Q: What makes an antibody Fv a better predicted binder of profilin? These are the starting sequences.

Profilin: MADGTCQDVAIVGYKDSPSIWAAVPGKTFANITPAEVGVLVGKDRSSFFVNGLTLGGQKCSVIRDSLLQDGEFCMDLPPTFNVTVTKTDKTLVLLMGKEGVHGDLINKKYYEMASHLRRSQY

Fv: VH: QVQLQQSGPEVVKPGASVKMSCKASGYTSTFPFDHWVRQKPGQGLDWIGYIFEFVDLDDYDEKFKGKATLTSDTSTSTAYMELSSLRSEDTAVYYCARQEFIIQKPSSMSYWGQGTLVTVSS VL: DIVMTQSPDSLAVSLGERVTMNCKSSQSLYLNIIGRNLLAWYQQKPGQSPKLLIYWHDTLASGVPDRFSGSGSGTDFTLTISSVQAEDVAVYYCQQERYGATFGGGTKLEIK

In silico complex, binder last:
Amino acid sequence: MADGTCQDVAIVGYKDSPSIWAAVPGKTFANITPAEVGVLVGKDRSSFFVNGLTLGGQKCSVIRDSLLQDGEFCMDLPPTFNVTVTKTDKTLVLLMGKEGVHGDLINKKYYEMASHLRRSQY
Amino acid sequence: QVQLQQSGPEVVKPGASVKMSCKASGYTSTFPFDHWVRQKPGQGLDWIGYIFEFVDLDDYDEKFKGKATLTSDTSTSTAYMELSSLRSEDTAVYYCARQEFIIQKPSSMSYWGQGTLVTVSS
Amino acid sequence: DIVMTQSPDSLAVSLGERVTMNCKSSQSLYLNIIGRNLLAWYQQKPGQSPKLLIYWHDTLASGVPDRFSGSGSGTDFTLTISSVQAEDVAVYYCQQERYGATFGGGTKLEIK
Repeated sequence: MADGTCQDVAIVGYKDSPSIWAAVPGKTFANITPAEVGVLVGKDRSSFFVNGLTLGGQKCSVIRDSLLQDGEFCMDLPPTFNVTVTKTDKTLVLLMGKEGVHGDLINKKYYEMASHLRRSQY
Repeated sequence: QVQLQQSGPEVVKPGASVKMSCKASGYTSTFPFDHWVRQKPGQGLDWIGYIFEFVDLDDYDEKFKGKATLTSDTSTSTAYMELSSLRSEDTAVYYCARQEFIIQKPSSMSYWGQGTLVTVSS
Repeated sequence: DIVMTQSPDSLAVSLGERVTMNCKSSQSLYLNIIGRNLLAWYQQKPGQSPKLLIYWHDTLASGVPDRFSGSGSGTDFTLTISSVQAEDVAVYYCQQERYGATFGGGTKLEIK
């Protein structure tokens, strides 16, 4: 990738009444719904491995769920975009990589962003 | 409270490149988007693109792809724009503007630099 | 890409008059999860940088006088100045924020 790792980012509040705290207008995550957030943080941790889930109405295939254990969740959004979700005390941070970007690079960018959020107590 | 200070005016020949800067001060911001906007003499505002360096997220208006390159240095709170292959029609004032990423605060371009005049002449 | 069209190109009014100016987008700017239209208005006085007046189509930015108001929905938006003052001489730009950050062509306001 010449000049970038991610193509979309959002910060979503997941407590009580899910809401978008920050999103890139015109991109997929700006269309995330409260119901979609509910699936991500819900008690049912198995149905989405079979049925997938949606983000901003876009179908995703779940790869790995450690959201409630260590705050990490990983999925694919067709055709080839990796999406990571990381949980902070008050938020979910969602990142979508550009085509061909490995999850390792996305996780590194998440770490920088999450550190900044935690210093600001989000 | 955020103040954006842009670099001084530039006079260059056709075919040259310029790199201008926009330094932010006087604030606490979690995740700013740094936008760049062109205004040709006597004309309106023309969005160039933005950069969000924390996750290497950028986006450009189609007509500026290949013309403008946006970078930033978070350690100095400075955003940069490089314009290449300048022509006389690129003579304009170039503004930087800052948009806060967190939607629960105003998300529009709330803070503007003073503009950098670029003059392209033989 | 989205097209933003402002009208009129210019207008001249007397001090104290009510002014309206229009902005139309080629696509809806309404974003369901926020429940808002992602449309902003900016004021640019001669020789100055733009200044944010209104965001989310109808919400006044901090420090903006309440004689300014925004209205509309979807694709059609209006900026209103209820009683024009001398310091309101400027060009006014609308901007959509749903699909990038496209500005309208501007409406120039002058005092007769």

Where is the site?

A: It spans profilin's N-terminal region, the strand and loop from S19 to K27, the helix just beyond, and the C-terminal helix. Structures and outcomes here are all computed predictions, unverified by experiment. Numbering is sequential along each chain.

Q: Relative to the starting baseline, would heavy-chain Q104->M be expected to raise or lower binding?

A: Neither; it likely leaves predicted binding unchanged. This CDR-H3 substitution trades an amide for a hydrophobic side chain, but neither version can be placed reliably on profilin. Glutamine stays.

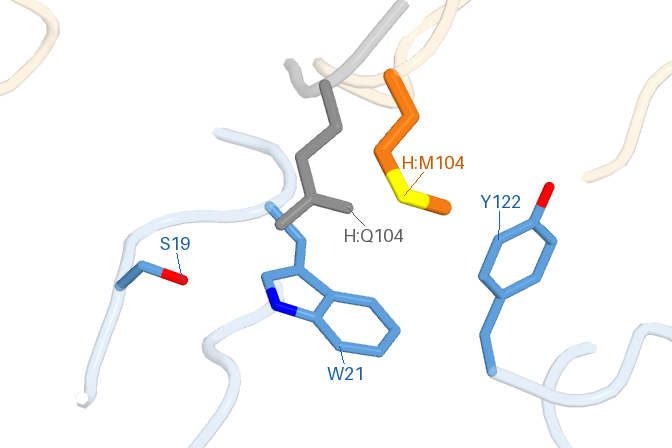
Heavy-chain Q104->M, with the old side chain gray, the new one orange, and target S19, W21 and Y122 blue. Here and below, any dashes link polar atoms that lie close in one sampled model; the text goes by what most predictions agree on, which may be fewer bonds.

Q: Give a verdict on heavy-chain L57->Q: is predicted binding tighter, looser, or the same?

A: Looser, by prediction, so leucine stays. This CDR-H2 position may prefer a nonpolar group, but there is no dependable pose to confirm that.

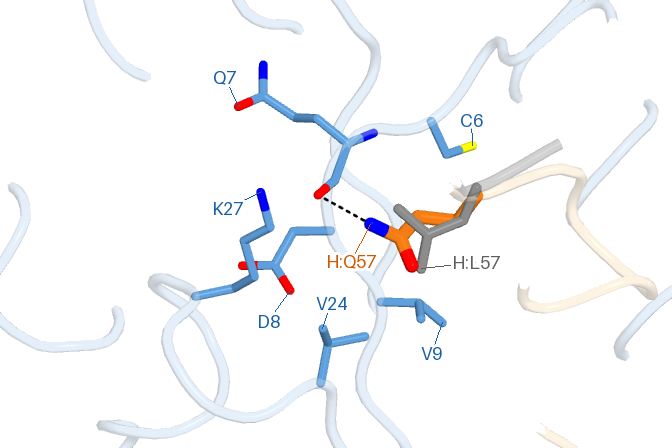
Heavy-chain L57->Q with target C6, Q7, D8 and V9.

Q: Is modelled binding gained or reduced with light-chain E97->M?

A: Predicted binding is gained, and this mutant becomes the baseline. The Fv now has a credible pose, though the CDR-L3 methionine only grazes target P25. Removing a charge may matter more than that contact.

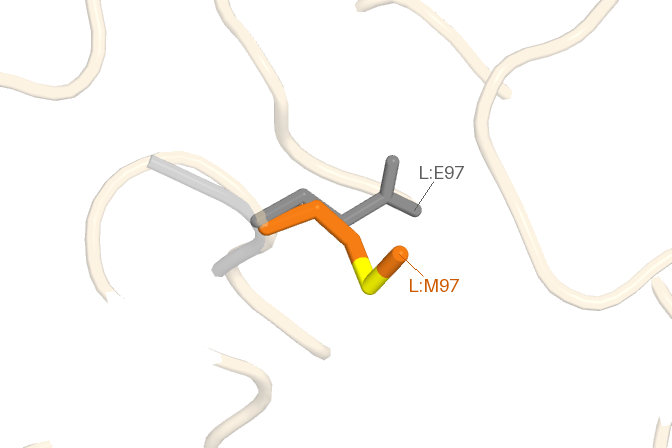
Light-chain E97->M, with no target residue near enough to draw.

Q: Claim: the heavy-chain F31->L mutant is expected to bind better than the baseline. Agree or disagree?

A: Agree, it is predicted to bind better and is kept. In CDR-H1, phenylalanine lies against target M113, H116 and L117, while leucine meets only M113. Heavy-chain T30 gains a backbone hydrogen bond to target H116 and heavy-chain V55 reaches target C6, though light-chain I33 leaves target T33. The smaller side chain may let neighboring residues settle closer.

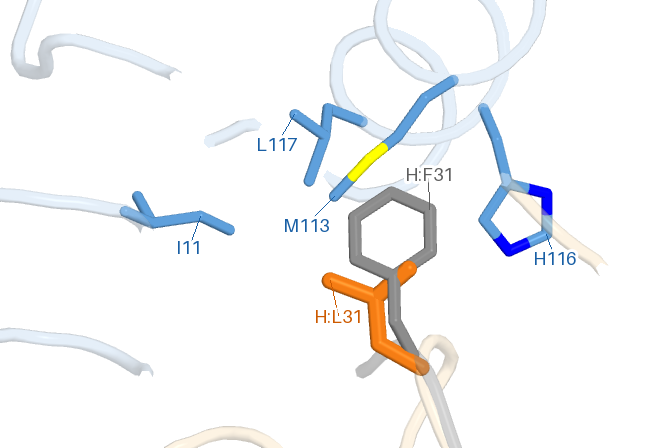
Heavy-chain F31->L with target I11, M113, H116 and L117.

Q: Would light-chain A101->F be expected to raise or lower binding?

A: Neither, most likely, so alanine stays. The CDR-L3 ring reaches target P25, where alanine has no lasting contact, and heavy-chain Y50 meets target V24. But heavy-chain L57 loses target C6 and light-chain L38 loses target P25, perhaps cancelling the gains.

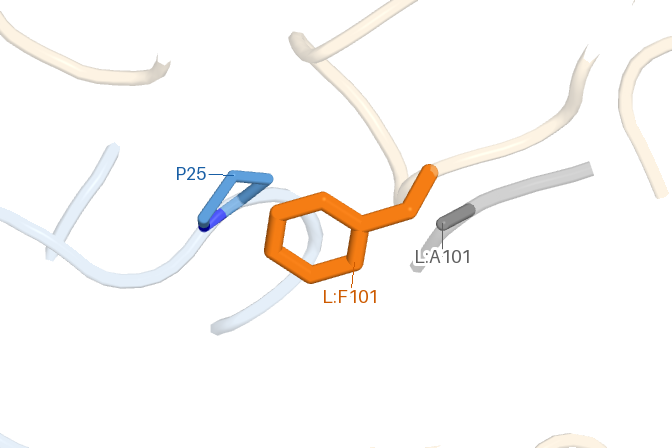
Light-chain A101->F with target P25.

Q: Your verdict on heavy-chain I103->P?

A: Much looser in the prediction, and it is dropped. This CDR-H3 isoleucine rests on target I20, W21 and A22, with a backbone hydrogen bond to W21. Proline lacks an amide hydrogen and restricts the backbone, which may explain why this mutant has no reliable pose.

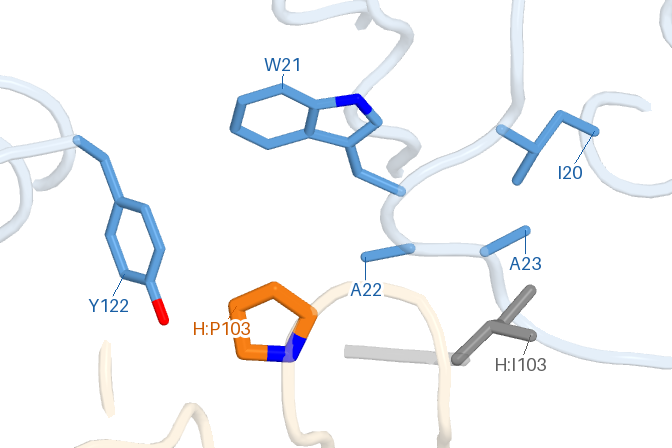
Heavy-chain I103->P laid onto the earlier pose, with target I20, W21 and A22.

Q: Is predicted binding gained or reduced with light-chain I33->N and I34->F together?

A: Gained, as modelled, and both are kept. In CDR-L1, asparagine retains isoleucine's contact with target I20, adds N31, and hydrogen-bonds to the backbone of A30 and I32. Light-chain position 34, previously unengaged, now meets target A23 and P25. Heavy-chain V55 gains a backbone bond with target C6, while heavy-chain T30 loses its bond to target H116. An amide suits exposed backbone and a ring suits nonpolar surface, so either could be responsible.

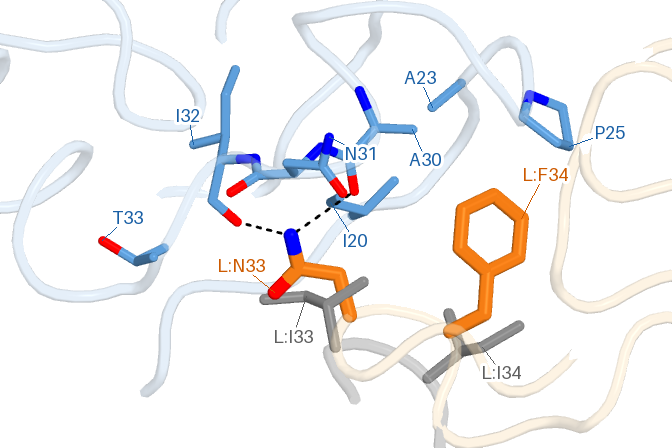
Light-chain I33->N and I34->F with target I20, A23, P25, A30, N31 and I32.

Q: Claim: heavy-chain D56->G with L57->M is expected to beat the baseline. Agree?

A: Disagree; it is predicted to bind worse and is dropped. In CDR-H2, glycine bonds to the backbone of target G4 and T5 but gives up aspartate's packing and its salt bridge to target K109. Methionine adds target V9 and V24 to leucine's contacts, yet other binder residues lose their hold on target A22, A23 and V24. Lost charge pairing or crowding could explain it.

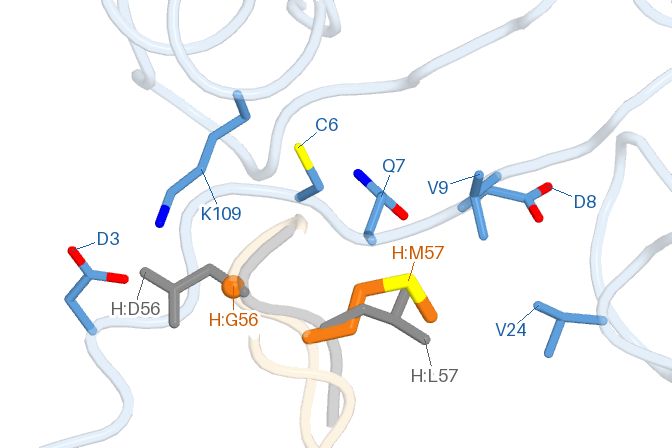
Heavy-chain D56->G and L57->M with target C6, V9, V24 and K109.

Q: Would heavy-chain I103->P and S107->W, plus light-chain A101->F, be expected to raise or lower binding?

A: They are predicted to raise it greatly, and all three join the baseline. Proline trades isoleucine's backbone bond and contacts with target I20 and A22 for a seat against target I11, W21 and Y122. Tryptophan covers target I20, A22 and A23, and phenylalanine meets target P25, each replacing an unengaged residue. The gain comes even though heavy-chain D56 loses its salt bridge.

On an earlier baseline, proline alone is very harmful and phenylalanine alone is neutral. Perhaps tryptophan fills the surface isoleucine vacates, letting proline lie against aromatic rings, but no mutant isolates that effect.

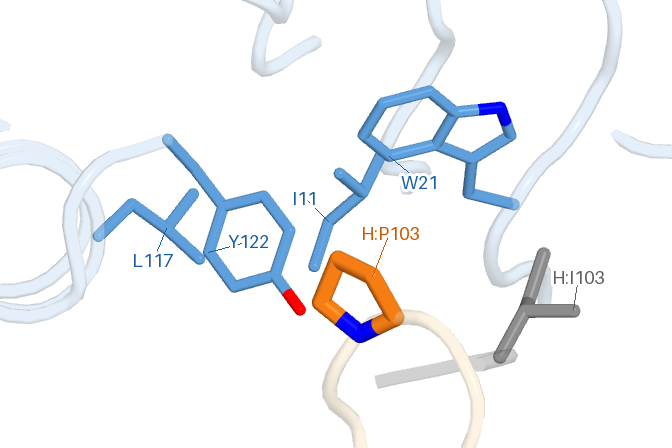
Heavy-chain I103->P, with the old binder laid onto the new pose, beside target I11, W21, L117 and Y122.

Q: Is modelled binding tighter, looser, or the same with light-chain R98->L?

A: Looser, by prediction, so arginine stays. Both CDR-L3 residues form a backbone bond with target G26. Despite new packing around target P25 and G26, heavy-chain D59 loses its salt bridge to target K27, and heavy-chain Y50 and W107 lose target V24 and I20, respectively. Arginine may support these neighbors indirectly.

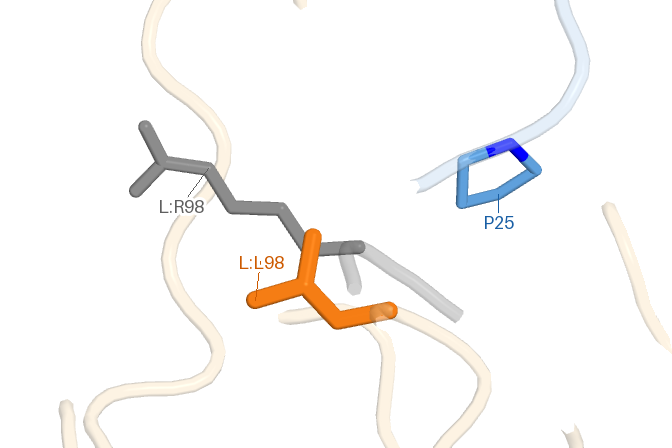
Light-chain R98->L with target P25.

Q: Is computed binding gained or reduced with heavy-chain D56->G plus light-chain L31->S?

A: Predicted binding is reduced, and neither is kept. Glycine still bonds to profilin's backbone but sheds packing against target G4, T5 and K109. In CDR-L1, serine loses leucine's faint touch on target A30 and N31. Heavy-chain W107 also shifts from target I20 to P25, suggesting disturbed packing.

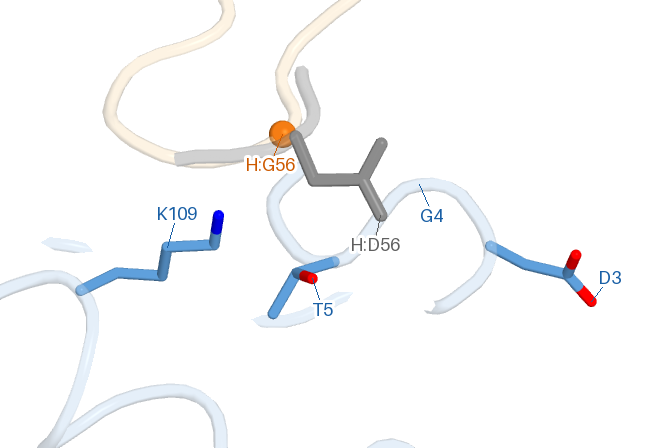
Heavy-chain D56->G with target D3, G4, T5 and K109.

Q: Claim: heavy-chain F54->L, D56->G and W107->F together are predicted to make a better binder. Agree?

A: Disagree; the mutant is expected to bind worse, and the baseline stands. In CDR-H2, leucine exchanges target H116 for E112, M113 and a backbone bond to K109. Glycine makes only a backbone bond with target G4. The smaller CDR-H3 ring holds target A22 and A23 but loses I20. Reduced aromatic coverage is a plausible cause.

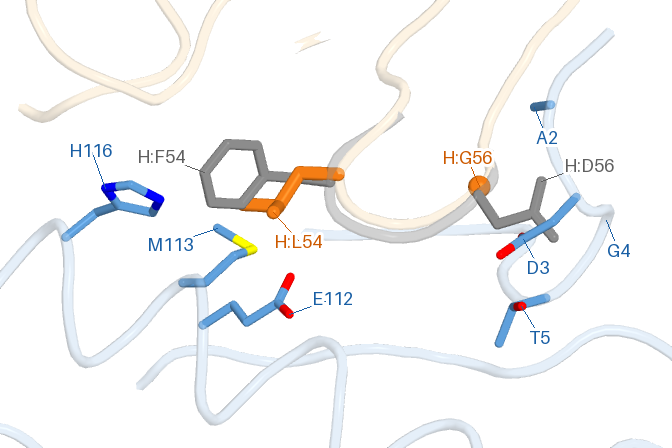
Heavy-chain D56->G and F54->L with target G4, T5, E112, M113 and H116.

Q: Would heavy-chain T30->I and D56->N, with light-chain G100->H, be expected to raise or lower binding?

A: They are predicted to lower it, so none is kept. Isoleucine firms up a marginal contact with target H116. Asparagine still hydrogen-bonds to target T5 but loses the backbone pairing there and the contact with target K109. Histidine loses glycine's slight contact with target P25, and neighboring light-chain F101 leaves P25 too. Bulk may distort CDR-L3, though the effects cannot be separated.

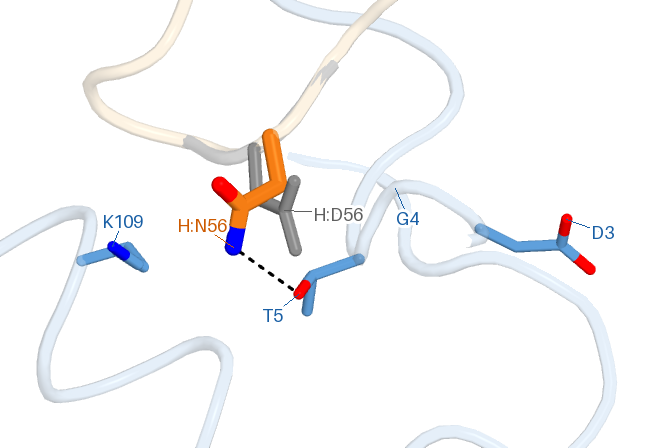
Heavy-chain D56->N with target D3, G4, T5 and K109.

Q: Your verdict on heavy-chain D56->G alone?

A: About the same predicted binding, so aspartate stays. Its packing and bonds to target T5 give way to glancing contacts, perhaps offset by new hydrogen bonds from heavy-chain E53 and V55 to the backbone of target M1 and C6. This suggests that, on this baseline, the poorer glycine mutants suffer from their other substitutions or from the combination.

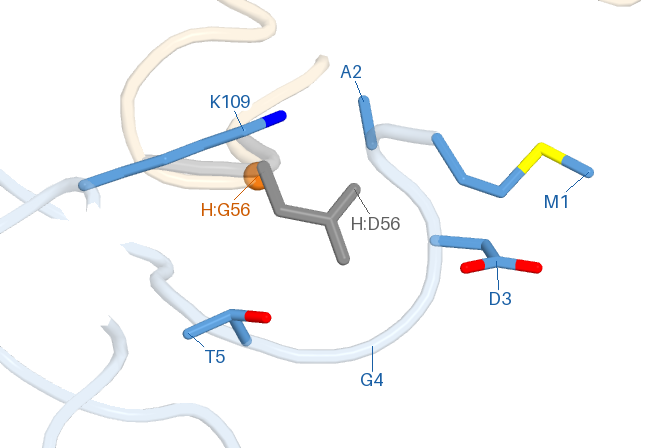
Heavy-chain D56->G with target M1, A2, G4, T5 and K109.

Q: Which design is best overall?

A: The one combining heavy-chain F31->L, I103->P and S107->W with light-chain I33->N, I34->F, E97->M and A101->F. It has a confidently modelled interface and is predicted to bind far better than the start.

Its sequence: VH: QVQLQQSGPEVVKPGASVKMSCKASGYTSTLPFDHWVRQKPGQGLDWIGYIFEFVDLDDYDEKFKGKATLTSDTSTSTAYMELSSLRSEDTAVYYCARQEFIPQKPWSMSYWGQGTLVTVSS VL: DIVMTQSPDSLAVSLGERVTMNCKSSQSLYLNNFGRNLLAWYQQKPGQSPKLLIYWHDTLASGVPDRFSGSGSGTDFTLTISSVQAEDVAVYYCQQMRYGFTFGGGTKLEIK

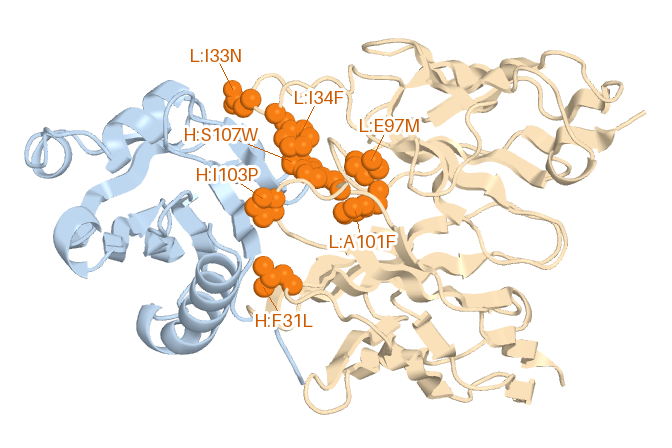
The final complex, with profilin pale blue, the Fv pale orange, and side chains that differ from the start as orange spheres.

Q: What does profilin want from a binder?

A: The predictions favor broad nonpolar coverage. Heavy-chain F101, P103 and W107 lay rings over target V9, I11 and I20 through A23. Light-chain F34 meets target I20 and W21, and light-chain F101 meets target P25. Heavy-chain L31, F52 and F54 cover the C-terminal helix, with leucine preferred to phenylalanine at 31, while heavy-chain V55 and L57 supply aliphatic packing around target C6.

Polar partners complete the interface. Light-chain N33 and R98 bond to profilin's backbone, and heavy-chain D58 and D59 pair with target K98 and K27. Heavy-chain 56 tolerates glycine despite aspartate's contacts.

The predictions disfavor glutamine at heavy-chain 57, glutamate at light-chain 97, leucine at light-chain 98, and proline at heavy-chain 103 without its accompanying substitutions. Less certainly, since the evidence comes from combinations, they argue against shrinking heavy-chain F54, heavy-chain W107 or light-chain L31, or enlarging light-chain G100.